Side-chain changes in a minibinder against an Actinomycetes ferredoxin

The target is a ferredoxin from Actinomycetes, possibly one domain of the full protein: MAYVIGASCVDIMDRSCVEECPVDCIYEGERKLYINPAECIDCGACETACPEQAITVDRLAEATFRDDNRRFFEEPLPGRTTPLGTPGGAGGLGPVGVDTPLVNAR

The starting binder is a helical minibinder of 90 residues: DLESQKKALRFMLNKLKRKAKPEHKEIVEKLWEVYEGINREEDTEEAEEELDYAEEQVEEEVEDPRLRRHFLIAIRFLRRLIRRLRRERQ

Predicted starting complex, target first:
């Protein structure tokens, strides 16, 4: 079970959650942050750190954003041909700089 | 799955090694020793006792709250993995 970053993060991107993640599984788009559910260890540290309360556990998250957080990694992002997959940490990859179509359309 | 959990632990332990103060190096080394014992499928009975001691040391000696939290999370995950392996051997 993972944590999901929802709509309250869009155009805010506080980033307090990033530093609290012990496995660095929170990746930076252009307007929103995304948690890789394959890398998340379900520790919850990110949820308490977010002042916008944008982060919730998977089972309580709104389904549209739960699916979108997963698709960020599993489907090619706009302008790309291959999905990000499981990069092994946001620190090594750096900012992704693009968002999912869902977030772009908001 | 088991391999994903081991990968996450390896990541956490490497991060702790980079961030821990020199005076906490023994704690990091102990956690690595437990992790490697898991990879070699060794008897883990003593490992839980060593994790209990390490947790005590972290709570007493690690002053930085974020570093302390990361130590405790790693210990919790090591403990979970040990208990999972015991169940699978039965």
């Amino acid at each position: 079970m993972a944590y999901v970053i929802g709509a309250s993060c869009v155009d805010i991107m506080d980033r307090s959650c990033v530093e609290e993640c012990p496995v660095d599984c929170i990746y930076e788009g252009e307007r929103k942050l995304y948690i890789n559910p394959a890398e998340c260890i379900d520790c919850g540290a990110c949820e308490t750190a977010c002042p916008e309360q944008a982060i919730t556990v998977d089972r309580l998250a709104e389904a549209t954003f739960r699916d979108d957080n997963r698709r960020f990694f599993e489907e090619p992002l706009p302008g790309r041909t291959t999905p990000l997959g499981t990069p092994g940490g946001a620190g090594g990859l750096g900012p992704v700089g693009v968002d999912t179509p869902l977030v772009n359309a908001r | 799955d088991l391999e994903s959990q081991k990968k996450a632990l390896r990541f956490m332990l490497n991060k702790l090694k980079r961030k821990a103060k020199p005076e906490h190096k023994e704690i990091v080394e102990k956690l690595w020793e437990v992790y490697e014992g898991i990879n070699r499928e060794e008897d883990t009975e003593e490992a839980e006792e060593e994790l209990d001691y390490a947790e005590e040391q972290v709570e007493e000696e690690v002053e930085d709250p974020r570093l302390r939290r990361h130590f405790l999370i790693a210990i919790r995950f090591l403990r979970r993995l040990i208990r999972r392996l015991r169940r699978e051997r039965q």

The site lies mostly in loops. It takes in target residues Val18 to Cys25, where nonpolar Pro22 and Val23 sit among acidic Glu19, Glu20 and Asp24, along with Tyr27, Pro37 to Ile41, Ala45 and a glycine-rich stretch from Thr86 to Gly92. The binder faces it with helices 1 and 4. All structures and binding outcomes here are computed predictions, not measurements. Each mutant is a variant of the binder, made from and compared with the best design so far, called the reference.

The change p.Lys15Ile, in helix 1, is predicted to destabilize the complex. In the reference, Lys15 forms a salt bridge with target Asp24 and a hydrogen bond to the backbone of target Cys21. Isoleucine can make neither, which may be why the mutant cannot be placed reliably on the target. Lys15 stays.

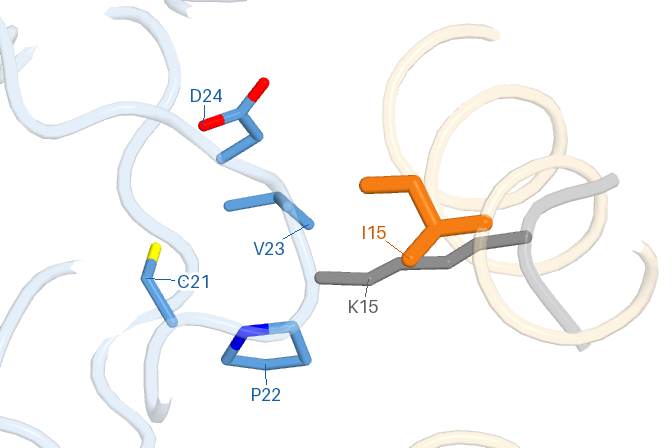
The p.Lys15Ile change near target Cys21 to Asp24, with the old side chain gray, the new one orange and target residues blue. In every panel, a dashed line is a polar contact in that particular model; some don't hold up in repeat predictions, and the text doesn't count them.

With p.Phe11Trp, one turn earlier in the same helix, computed binding goes down. Phe11 rests against target Pro22, Val23 and Asp24, whereas the mutant has no dependable binding geometry. The larger indole may not fit against this loop, and the change is dropped.

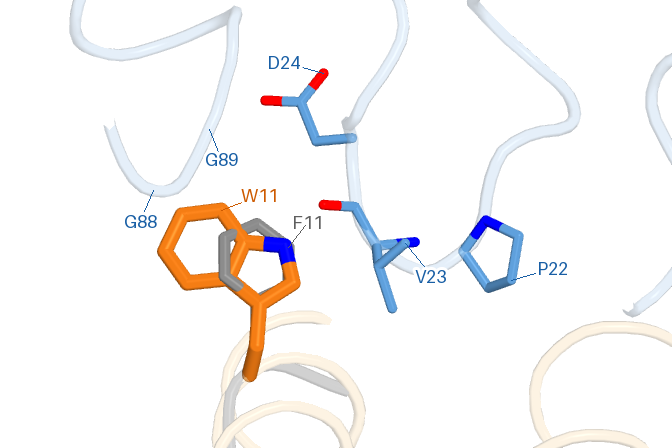
The p.Phe11Trp change near target Pro22, Val23, Asp24, Gly88 and Gly89.

The p.Phe11Leu mutant is predicted to bind better and becomes the reference. Leucine keeps target Val23 and trades Pro22 and Asp24 for Glu39 and Gly88. Binder Lys15 now lies against target Pro22 and Asp24 and bonds to the Val18 backbone, suggesting that a smaller neighbor gives it room. Meanwhile, binder Met12 loses target Pro22 and Ile41, and binder Ile73 loses target Cys43.

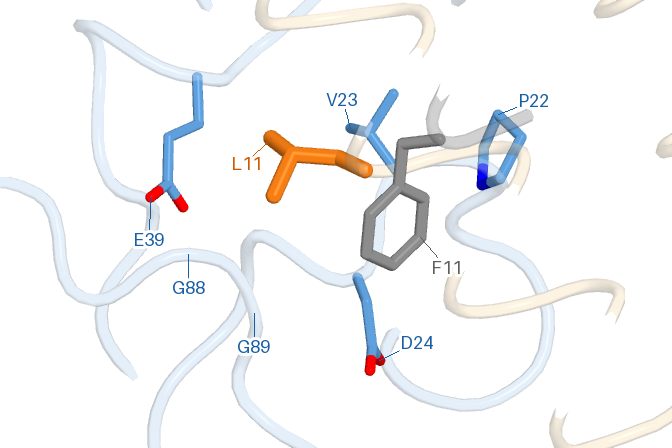
The p.Phe11Leu change near target Pro22 to Asp24, Glu39 and Gly88.

Together, p.Leu2Phe and p.Leu11Asn are predicted to be strongly deleterious. Leu2, at the start of helix 1, has no lasting target contact, while Leu11 touches target Val23, Glu39 and Gly88. No credible complex emerges. Losing the leucine's nonpolar surface is a plausible cause, but the changes are not separated here, and both are set aside.

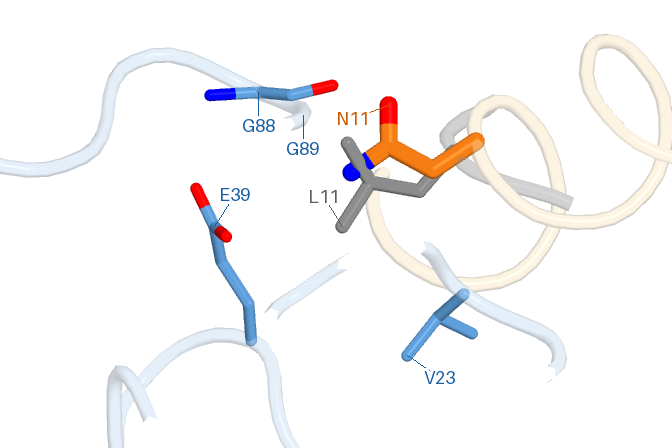
The p.Leu11Asn change near target Val23, Glu39, Gly88 and Gly89.

Computed binding falls sharply with p.Met12Ala in helix 1. Met12 leans on target Val23, and with alanine the binder's placement becomes uncertain. This reference seems to depend on the longer side chain, which is retained.

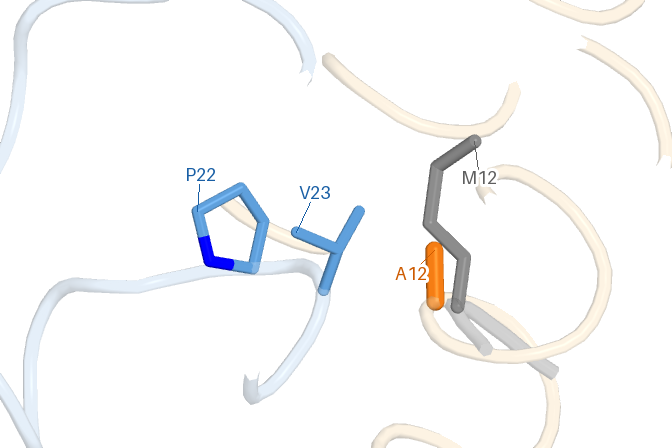
The p.Met12Ala change near target Pro22 and Val23.

The combination of p.Leu2Phe, p.Lys7Asn and p.Asn39Lys is expected to help, and all three enter the reference. Binder Lys7, in helix 1, touches and hydrogen-bonds to target Thr86, but Asn7 makes no persistent contact. Binder positions 2 and 39, the latter in helix 2, make none before or after. The contacts do not explain the gain.

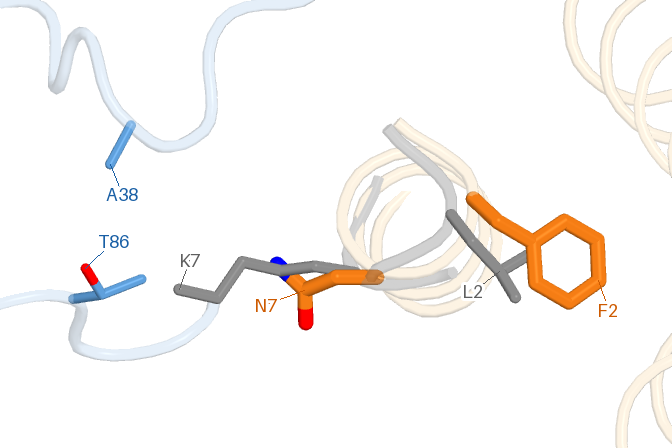
The p.Lys7Asn and p.Leu2Phe changes, with target Ala38 and Thr86.

Pairing p.Leu11Asn with p.Lys19Glu is predicted to stabilize the complex, and both are kept. Asn11 holds on to target Val23 and Gly88 but not Glu39. Binder position 19, in helix 1, only grazes target Glu19 with either side chain. In helix 4, Arg66 gains a salt bridge to target Glu19 and His70 meets target Glu20, while binder Lys15 loses its salt bridge to target Asp24. Asn11 fared very differently earlier, so its effect may depend on the surrounding sequence, or the gain may come from its partner.

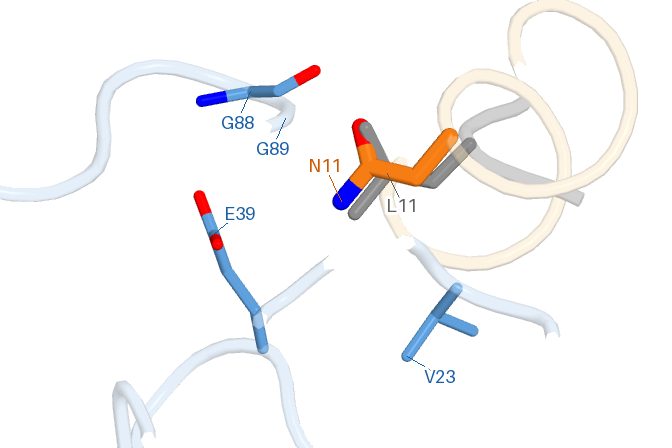
The p.Leu11Asn change beside target Val23, Glu39, Gly88 and Gly89.

On this new reference, p.Met12Ala is predicted to bind worse. The methionine's contact with target Val23 gives way to a glancing approach to Pro22 and Val23. A methyl group probably covers this nonpolar patch less well, and Met12 remains.

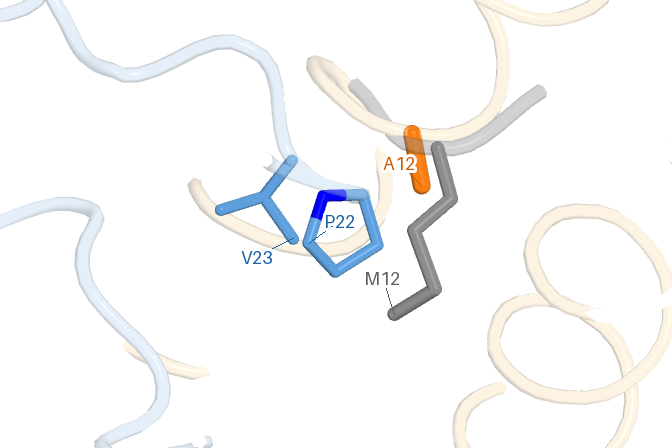
The p.Met12Ala change beside target Pro22 and Val23.

Combining p.Met12Ala with p.Glu88Met is expected to hurt, and neither is adopted. Here Ala12 does reach target Val23, and binder Asn11 adds a hydrogen bond to that residue's backbone, but binder His70 loses its packing against target Glu20. Binder position 88, in helix 4, has no regular target partner in either form. These mixed shifts give no clear explanation.

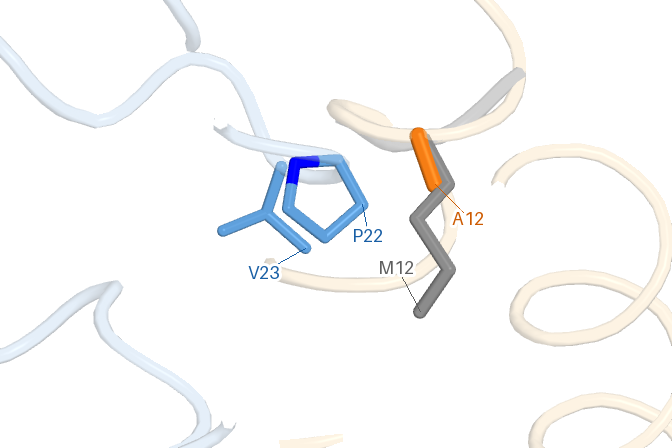
The p.Met12Ala change, shown with target Pro22 and Val23.

In helix 4, p.Arg69Gln is predicted to be deleterious. Arg69 pairs with target Glu20 in a salt bridge, whereas the shorter, uncharged glutamine holds no stable contact. Binder Lys15 picks up contact with target Pro22, but this apparently cannot replace the charge pair. Arg69 stays.

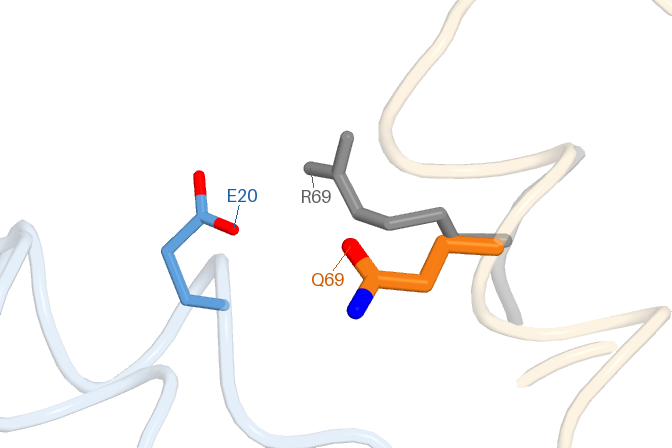
The p.Arg69Gln change near target Glu20.

When p.Met12Ala comes with p.Phe77Leu, computed binding goes up, and this mutant becomes the reference. Ala12 only brushes target Pro22 and Val23. In helix 4, the contact of Phe77 with target Ile41 becomes a light touch of Leu77 on Val23 and Ile41. Binder Asn11, however, gains hydrogen bonds to target Glu39 and the Val23 backbone. Since p.Met12Ala alone did worse against the same reference, Leu77 makes the difference in this setting, though it is never tried by itself. Shrinking both side chains may let helix 1 settle more favorably.

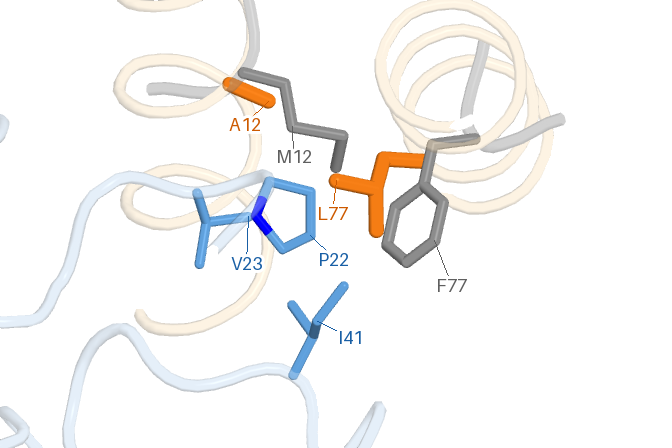
The p.Met12Ala and p.Phe77Leu changes near target Pro22, Val23 and Ile41.

The helix 2 change p.Glu33Ser is predicted to be neutral. Neither side chain engages the target consistently, which fits the outcome, and the reference stands.

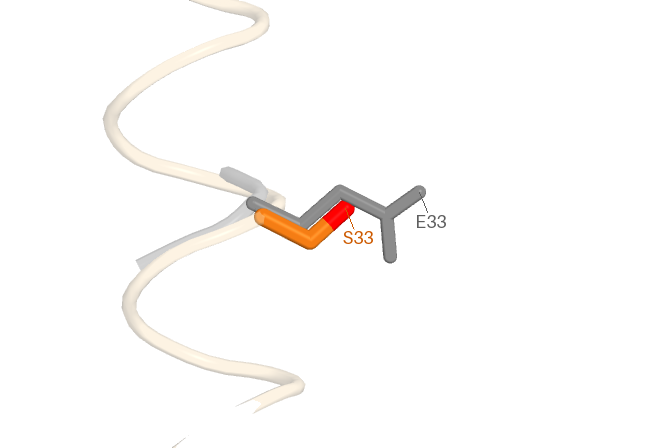
The p.Glu33Ser change, with no target residue close enough to draw.

Near the start of helix 1, p.Ser4Val is predicted to be beneficial and is carried forward. Serine's hydrogen bond to the backbone of target Ala38 is exchanged for valine packing against Ala38 and Glu39. Binder Asn7 now bonds to that backbone and touches target Glu39, and binder Ala8 meets target Val23, although binder Lys15 stops packing against target Cys21. Valine seems to add contact surface while a neighbor takes over the polar role.

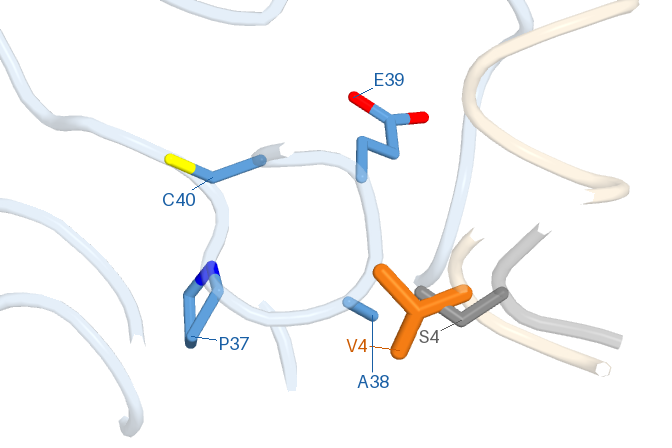
The p.Ser4Val change near target Pro37 to Cys40.

With p.Glu45Asp and p.Gln57Glu, computed binding is about the same. Both positions lie in helix 3 and lack sustained target contact before and after. Neither change is kept.

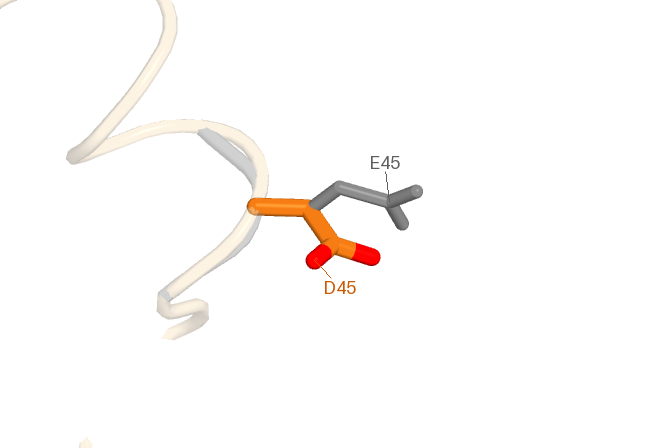
The p.Glu45Asp change, with no target residue near enough to show.

The p.Ala12Tyr mutant is predicted to bind far worse. Ala12 now sits against target Val23, and with tyrosine there is no trustworthy bound arrangement. A rigid ring probably crowds a spot that has accepted both alanine and flexible methionine. Ala12 stays.

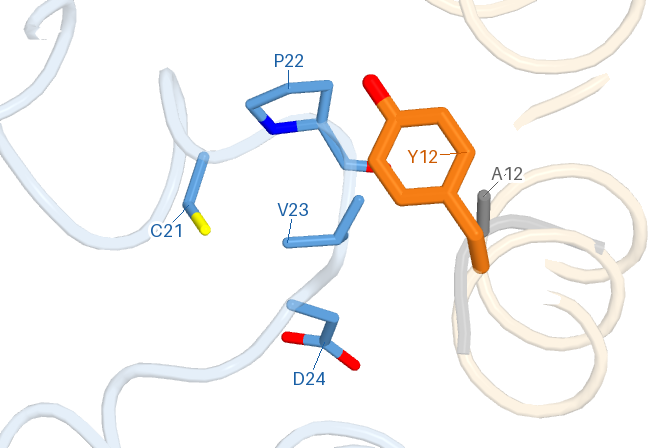
The p.Ala12Tyr change laid onto the reference pose, near target Cys21 to Asp24.

Making p.Ala8Ser, p.Ala12Tyr and p.Lys15His together is predicted to destabilize the complex greatly. In the reference, both alanines touch target Val23, while Lys15 lies along target Asp24 and bonds to the backbones of Val18, Glu19 and Cys21. The mutant cannot be positioned with confidence and is discarded. Tyr12 alone does comparable damage, so the other changes cannot be judged, although histidine lacks lysine's reach.

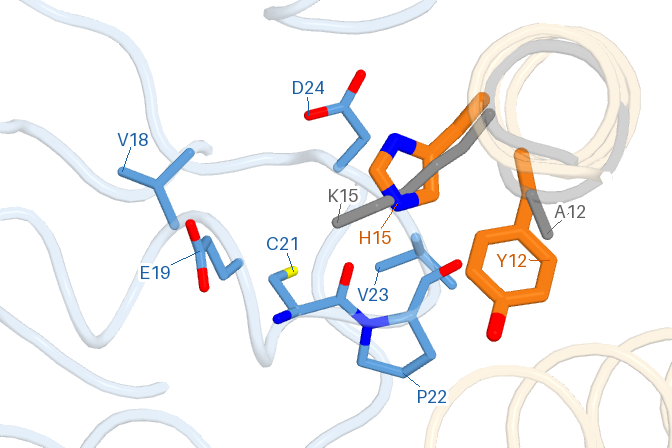
The p.Lys15His and p.Ala12Tyr changes laid onto the reference pose, near target Val18, Glu19 and Cys21 to Asp24.

The set p.Asn14Ser, p.Lys15Tyr and p.Arg66Lys is expected to hurt severely and is not adopted. In the reference, Asn14 bonds to the backbone of target Gly88, Lys15 makes its backbone bonds, and Arg66 packs and forms salt bridges with target Glu19 and Glu20. No reliable complex is obtained. Disruption of these polar contacts is a likely cause, but no single change can be blamed.

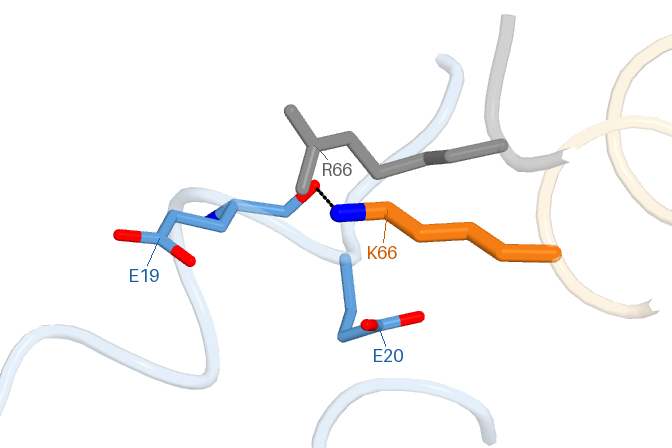
The p.Arg66Lys change near target Glu19 and Glu20.

The best design overall carries p.Leu2Phe, p.Ser4Val, p.Lys7Asn, p.Phe11Asn, p.Met12Ala, p.Lys19Glu, p.Asn39Lys and p.Phe77Leu. It is predicted to bind far better than the start, with a confidently modelled interface. Its sequence is: DFEVQKNALRNALNKLKREAKPEHKEIVEKLWEVYEGIKREEDTEEAEEELDYAEEQVEEEVEDPRLRRHFLIAIRLLRRLIRRLRRERQ

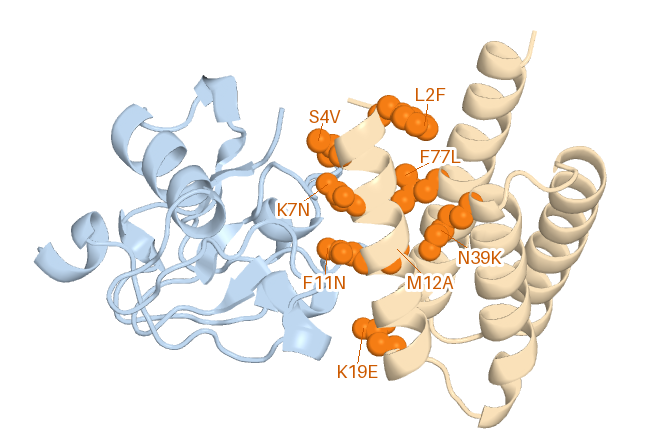
The whole final complex, with the target pale blue, the binder pale orange and side chains that differ from the start as orange spheres.

The predictions favor a binder that lays compact side chains against target Val23 and surrounds them with hydrogen bonds to the target backbone. In helix 1, this means Ala8 and Ala12 on target Val23, Val4 and Asn7 at target Ala38 and Glu39, and Asn11 bonding to target Val23, Glu39 and Gly89. Position 15 favors lysine, a long hydrogen-bond donor. Binder Arg10, Asn14 and Arg18 reach target Thr86, Gly88 and Asp24 respectively, though their separate contributions are untested. In helix 4, the favored pattern is Arg66 and Arg69 facing the target's Glu19 and Glu20 patch, with His70 and Ile73, neither of them varied, over target Pro22.

The predictions disfavor tryptophan at binder position 11, tyrosine at 12, the tested replacements of Lys15, and glutamine in place of Arg69. Smaller side chains are favored only in context: Ala12 together with Leu77, and Asn11 alongside the changes at binder positions 7, 19 and 39. Those combinations are best carried over intact.